Interviewer: What is the target, and where does the binder sit?

Designer: It is RelE, the toxin of a bacterial addiction module. The site is a largely helical surface bordered by a strand and loops.

Interviewer: The target sequence is: MYDILGLVKAIRIHRKVTKELEDLELSLKQKLAELLALLAEGENLGMPVSRPMPVVEHGVHELRIKDHTGQFRVFYFTKNADAILVFHLFKKKTQETPAQEIELGKKRLKEMRS

The starting minibinder, 91 residues long, is: GLEEAMFIMNRTMNFLGVLLKLSGVASEYVMRLLKENAEKIFRAMSKLDEEKLNEVIGDFPEDAQEVIRGFYKNHKEEFKEIYEEYPEYFQ

In silico complex, binder last:
């Protein structure tokens, strides 16, 4: 059951992330859409655009995107056979990922898998 | 060649499909229209034919049309390059 045009994996987006995206600029959404489409087609992404985030869970990665309003981070999970799970979005405010974002990411990933 | 052009078309339309999802306008109906009209949309964009693009997407809801037009506008240079590189696809 492929998504549009025969993608290898579907893209599933946590409801809270979908709502947060509605308020973001089209330019940022386009950058995110391009990267997610590559992932769904079966490509791997690496630095500088994506890095592993095992502190959240093995198989979790972080997309690093920016536009004129700021730098953003998007957590995604690749160890689901049918889908790329996109479960957390936040604006970068510090060099280190705050523990609050890590814990919220863990919570949202659990919600998508239950 | 034709194979490369088809690959680029599929990748481009997947990109647009994900953008529609991220923009909150990707109903089941919108995604069906995208799939059914993918090649026509891609050809209109690659030929930089805005009038044809508007015609082909006319059945999409207005908010989805805005997303598609924005996608086209932001990628016009890439579409021009595709058209020039694969003339056989656009015969």
């Amino acid at each position: 059951m492929y998504d549009i045009l025969g993608l290898v994996k579907a893209i599933r987006i946590h409801r809270k992330v979908t709502k947060e995206l509605e308020d973001l600029e089209l330019s940022l959404k386009q950058k995110l859409a391009e990267l997610l489409a590559l992932l769904a087609e079966g490509e791997n992404l690496g630095m500088p655009v994506s890095r592993p985030m095992p502190v959240v869970e093995h198989g979790v990665h972080e997309l690093r995107i920016k536009d004129h309003t700021g730098q953003f981070r998007v957590f995604y999970f690749t160890k689901n056979a049918d889908a790329i799970l996109v479960f957390h979005l936040f604006k970068k405010k510090t060099q280190e990922t705050p523990a609050q974002e890590i814990e919220l990411g863990k919570k949202r990933l659990k919600e998508m898998r239950s | 060649g034709l194979e490369e052009a088809m690959f680029i078309m599929n990748r481009t339309m997947n990109f647009l499909g994900v953008l529609l999802k991220l923009s909150g306008v990707a109903s089941e109906y919108v995604m069906r229209l995208l799939k059914e009209n993918a090649e026509k949309i891609f050809r209109a964009m690659s030929k930089l034919d805005e009038e044809k693009l508007n015609e082909v997407i006319g059945d999409f809801p207005e908010d989805a049309q805005e997303v598609i037009r924005g996608f086209y506008k932001n990628h016009k240079e890439e579409f021009k390059e595709i058209y020039e590189e694969y003339p056989e696809y656009f015969q």

What are the comparisons based on?

Designer: Every structure and binding outcome here comes from computation, with no measurement behind it. Each variant is compared with the incumbent, the best design so far.

Interviewer: What happens with binder swaps L34Y in helix 2 and G70K in helix 4?

Designer: Predicted affinity falls sharply, and the binder cannot be placed reliably. L34 had no stable target contact, while G70 grazed RelE's L26 and Q30. Either larger side chain might disturb the fold or the fit.

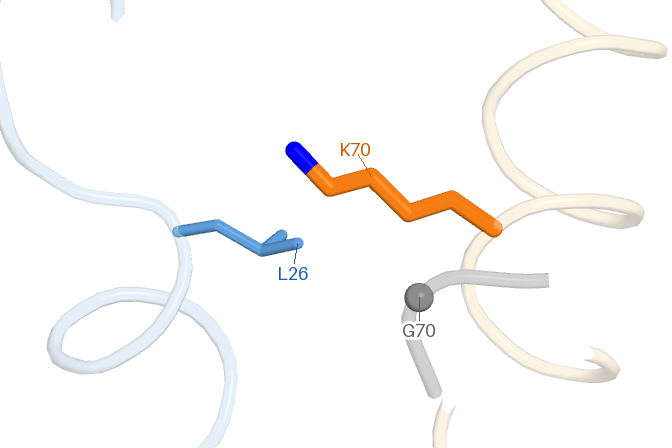
G70K beside target L26, with the old residue gray, the new one orange and the target blue. Here and below, any dashes link polar atoms that lie close in one sampled model; the text goes by what most predictions agree on, which may be fewer bonds.

Interviewer: And N14M with G17I, in helix 1?

Designer: That variant ranks lower. Methionine lies against RelE's L7 and A37, and isoleucine reaches its L5, but N14's hydrogen bond to target E41 disappears. Binder R11 and V18 also lose some packing. The added hydrophobic contact apparently cannot compensate.

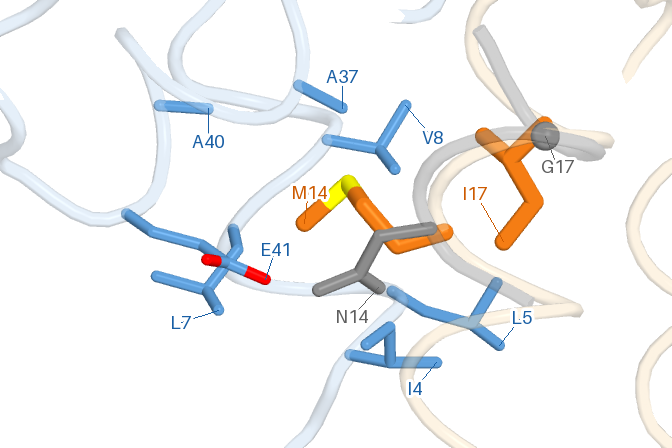
N14M and G17I near target L5, L7, A37 and E41.

Interviewer: What about M31L in helix 2?

Designer: Predicted affinity hardly moves, so the incumbent stays. Neither side chain consistently touches RelE.

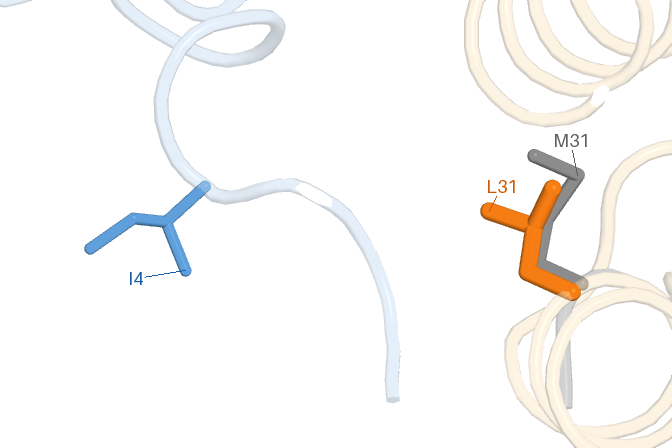
M31L with target I4.

Interviewer: R11M in helix 1, with A38G in helix 2?

Designer: Predicted affinity is much lower. Arginine lay against RelE's L38 and formed salt bridges with its E41 and E43; uncharged methionine only brushes E41. Losing the charge probably matters, though glycine, without contacting RelE, could also loosen helix 2.

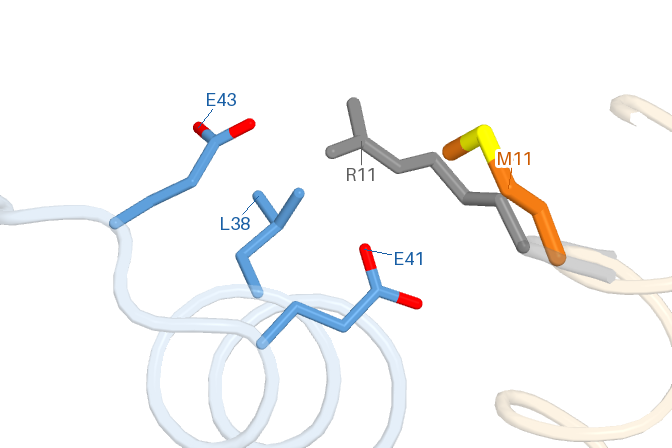
R11M near target L38, E41 and E43.

Interviewer: How about F15I in helix 1 and N74E in helix 4?

Designer: Predicted affinity rises, making this the incumbent. Isoleucine keeps phenylalanine's contacts with RelE's A33 and E34 but leaves its Q30. Glutamate touches Q30 without asparagine's hydrogen bond. A smaller hydrophobe may fit better at 15, but neither swap is isolated.

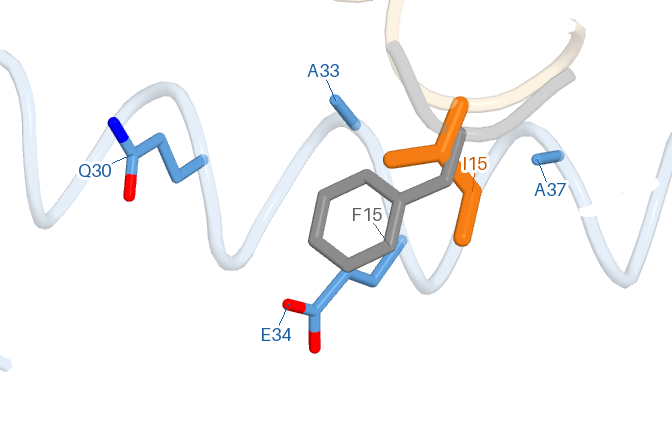
F15I near target Q30, A33, E34 and A37.

Interviewer: What does N10S do in helix 1?

Designer: It ranks about level and is set aside. Asparagine skimmed RelE's N-terminal residues, and serine settles against its Y2 without evident benefit.

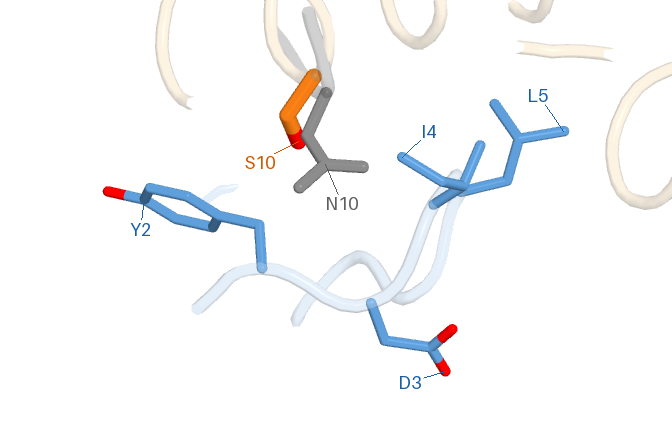
N10S beside target Y2, D3, I4 and L5.

Interviewer: L19T in helix 1, plus K35L in helix 2?

Designer: Predicted affinity falls steeply. L19 covered RelE's L26, K29, Q30 and A33, a patch that shorter, more polar threonine scarcely reaches. That loss plausibly outweighs the new leucine's contacts with target I4 and L5.

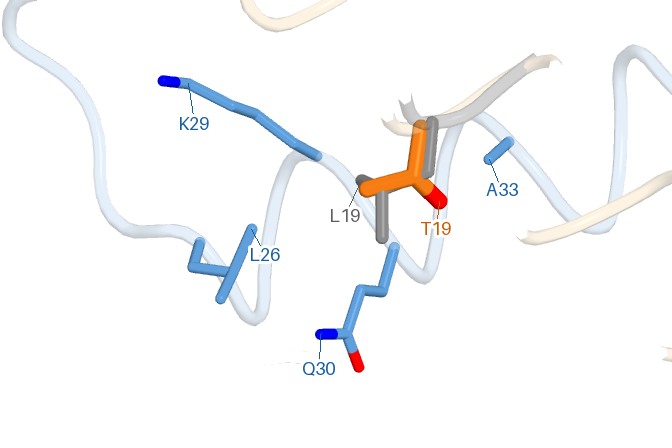
L19T near target L26, K29, Q30 and A33.

Interviewer: And V18E with S23P, both in helix 1?

Designer: This ranks far lower, with no dependable model of the complex. V18 nestled against RelE's A33, L36 and A37, while S23 grazed its K29. Burying a charge in that nonpolar patch could be costly, as could putting proline in a helix.

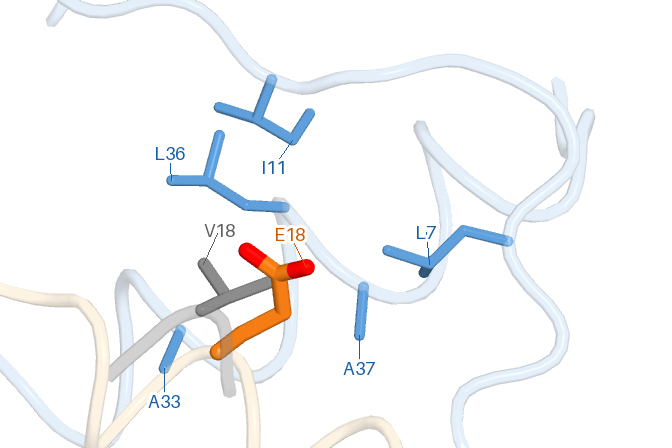
V18E among target L7, I11, A33, L36 and A37.

Interviewer: What about R11N and L22F in that helix?

Designer: Predicted affinity is far lower, and the binder's placement becomes uncertain. Asparagine cannot replace arginine's salt bridges, and phenylalanine may overfill the leucine's pocket, formed by RelE's I13, L21, L32, A33 and L36. Either could be responsible.

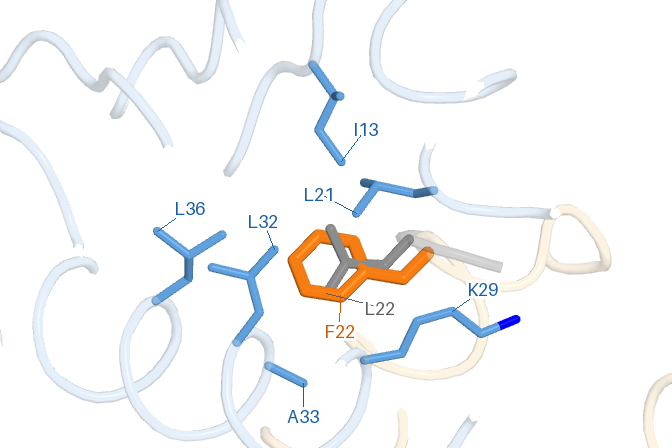
L22F among target I13, L21, L32, A33 and L36.

Interviewer: K21F alone, also in helix 1?

Designer: Predicted affinity is essentially unchanged, so lysine stays. The ring rests on RelE's I11 and I13, which lysine only skimmed, but binder V18 and L22 lose contacts, perhaps cancelling the gain.

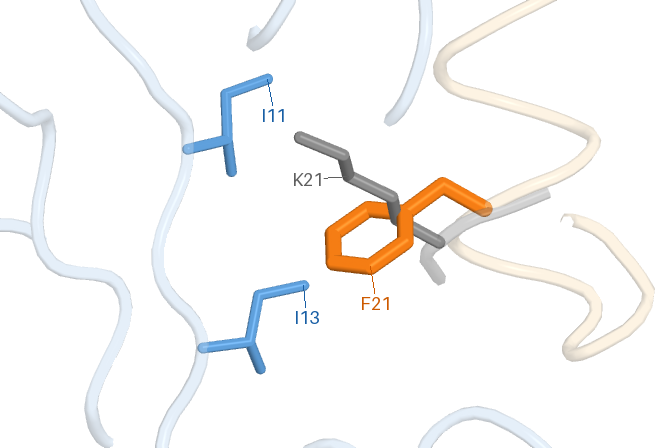
K21F beside target I11 and I13.

Interviewer: How do L19M and A38I fare?

Designer: They rank alongside the incumbent and are not kept. Methionine loses RelE's L26 but retains its K29, Q30 and A33, suggesting that a long hydrophobe suffices at 19. Binder position 38 trades target I4 for L5.

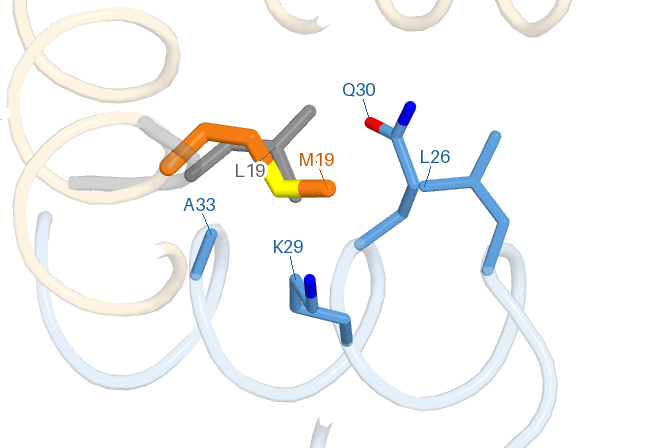
L19M near target L26, K29, Q30 and A33.

Interviewer: E39F in helix 2, with G70P?

Designer: Predicted affinity holds steady, as does the incumbent. Position 39 has no lasting target contact either way, and proline's closer contact with RelE's L26 brings no apparent advantage.

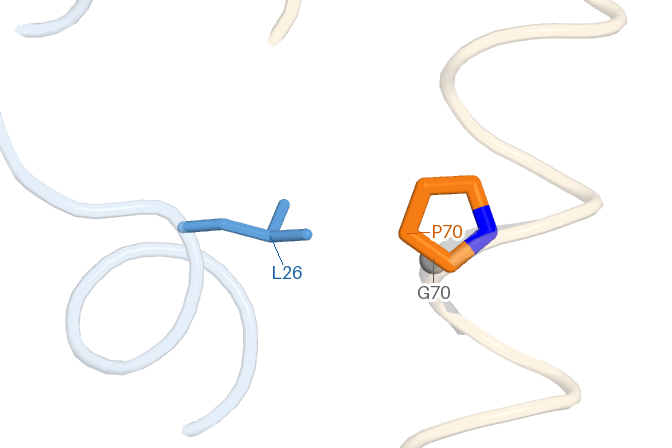
G70P beside target L26.

Interviewer: What about I15K and E74K?

Designer: Predicted affinity falls. K15 still touches RelE's E34 but loses its A33, while K74 remains against target Q30. Giving up the nonpolar contact with alanine is a plausible cause, although both swaps also change the charge.

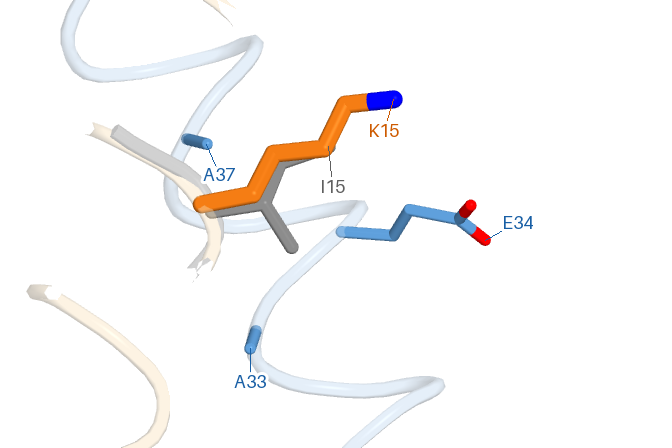
I15K near target A33, E34 and A37.

Interviewer: And N10M with E74Q?

Designer: The ranking is much the same, and neither is kept. Methionine leans on RelE's L5, which asparagine grazed. Glutamine stays against target Q30, which gains a hydrogen bond from binder H75.

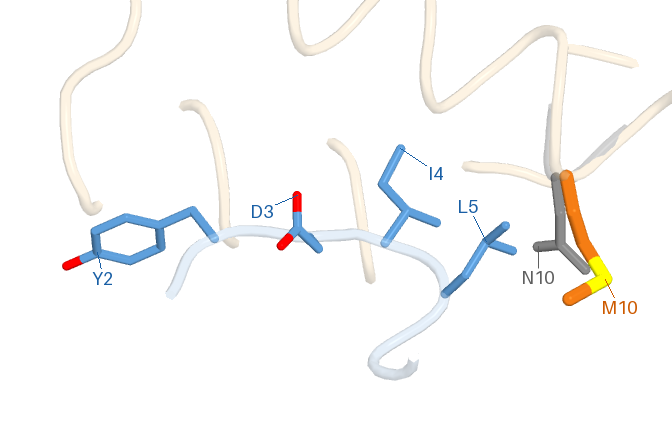
N10M beside target Y2, D3, I4 and L5.

Interviewer: E39Y by itself?

Designer: Predicted affinity is similar, so the incumbent stands. Like glutamate, tyrosine finds no consistent partner on RelE, though binder K35 now reaches target L5.

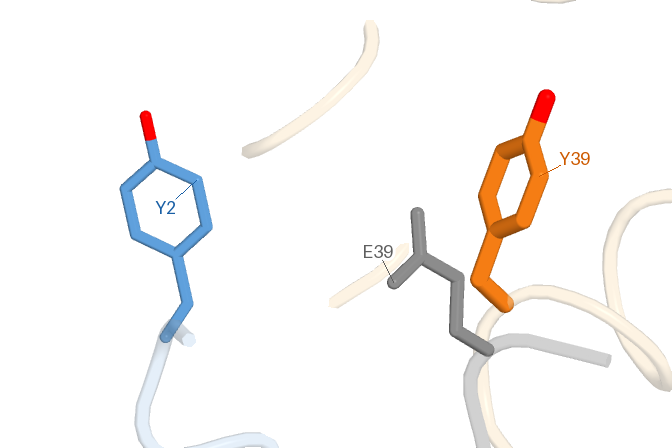
E39Y with target Y2.

Interviewer: What happens with K21Q and E74N?

Designer: Predicted affinity is higher, and both join I15 in the new incumbent. Where lysine made glancing contact, glutamine hydrogen-bonds to the backbone of RelE's I11, in the strand. The restored N74 regains its hydrogen bond to target Q30. Either amide, or both, may supply the gain.

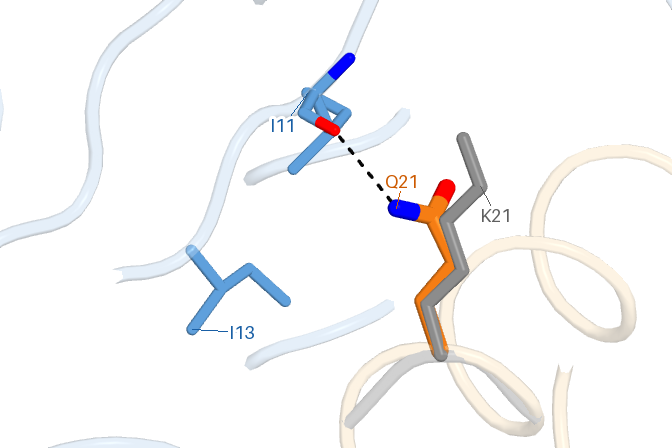
K21Q beside target I11 and I13.

Interviewer: L22Q together with G70E?

Designer: That ranks much lower. Glutamine stays in the pocket and hydrogen-bonds to RelE's backbone at K29 and A33, but loses its L36. Glutamate meets target L26, while binder L19 loses packing and N74 its hydrogen bond. The pocket probably disfavors a polar group, though G70E may contribute.

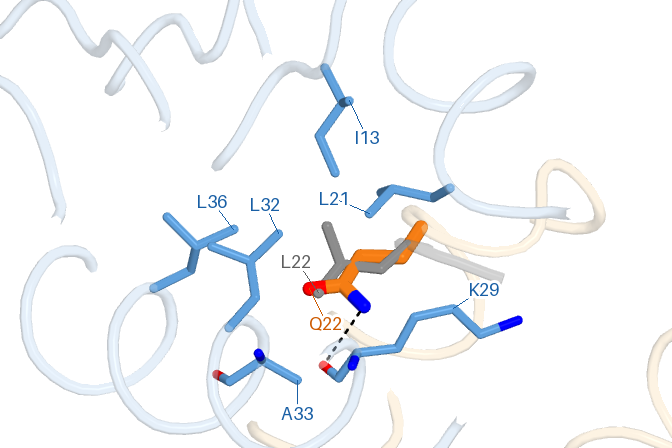
L22Q among target I13, L21, K29, L32, A33 and L36.

Interviewer: How about H75N in helix 4?

Designer: Predicted affinity rises, and this becomes the incumbent. Histidine rested against RelE's Q30; asparagine hydrogen-bonds to it, while binder L19 and N74 give up their contacts there. This lone swap earns the credit, perhaps because position 75 offers better bonding geometry.

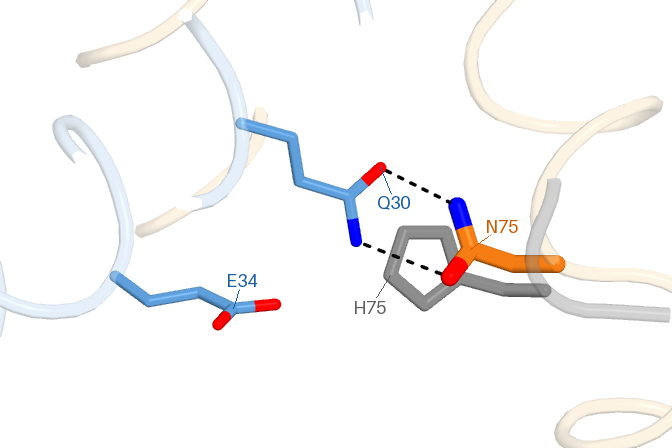
H75N near target Q30 and E34.

Interviewer: And M6L with I15H, in helix 1?

Designer: Predicted affinity falls a long way, so neither is kept. Position 6 has no regular target contact before or after. Histidine retains RelE's E34 but loses its A33, as lysine did, again suggesting that 15 should be nonpolar. An effect of M6L cannot be excluded.

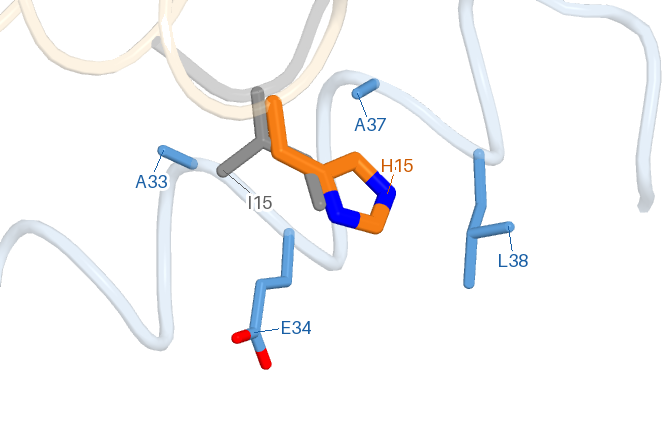
I15H near target A33, E34, A37 and L38.

Interviewer: Which design ranks highest overall?

Designer: The one carrying F15I, K21Q and H75N, with position 74 back at asparagine. Its predicted affinity is far higher than the start's, and its interface is confidently modelled.

Its sequence is: GLEEAMFIMNRTMNILGVLLQLSGVASEYVMRLLKENAEKIFRAMSKLDEEKLNEVIGDFPEDAQEVIRGFYKNNKEEFKEIYEEYPEYFQ

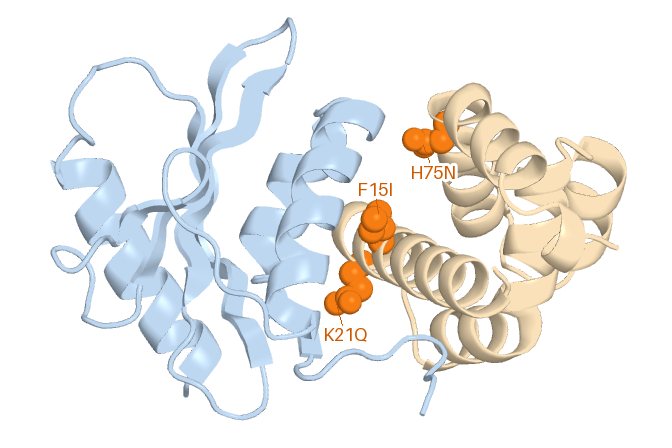
The final complex, with RelE pale blue, the binder pale orange and the changed side chains I15, Q21 and N75 as orange spheres.

Interviewer: So what does RelE want from a binder?

Designer: The predictions favor a hydrophobic face on helix 1. Binder I15 and V18 cover the target helix around A33, L19 reaches target L26 and K29, and L22 fills the neighboring nonpolar pocket. Aliphatic side chains suit these positions, with methionine apparently tolerated at 19.

Around that face, they favor well-placed polar partners: binder R11 for target E41 and E43, and amides at 14, 21 and 75 for target E41, the I11 backbone and Q30, respectively. Extra hydrophobic contact from binder positions 10 or 21 shows no clear benefit.

They argue against removing the charge at 11, putting polar or charged residues at 15, 18, 19 or 22, and placing a bulky ring at 22. Those cautions all come from paired swaps, so each remains an inference about the individual position.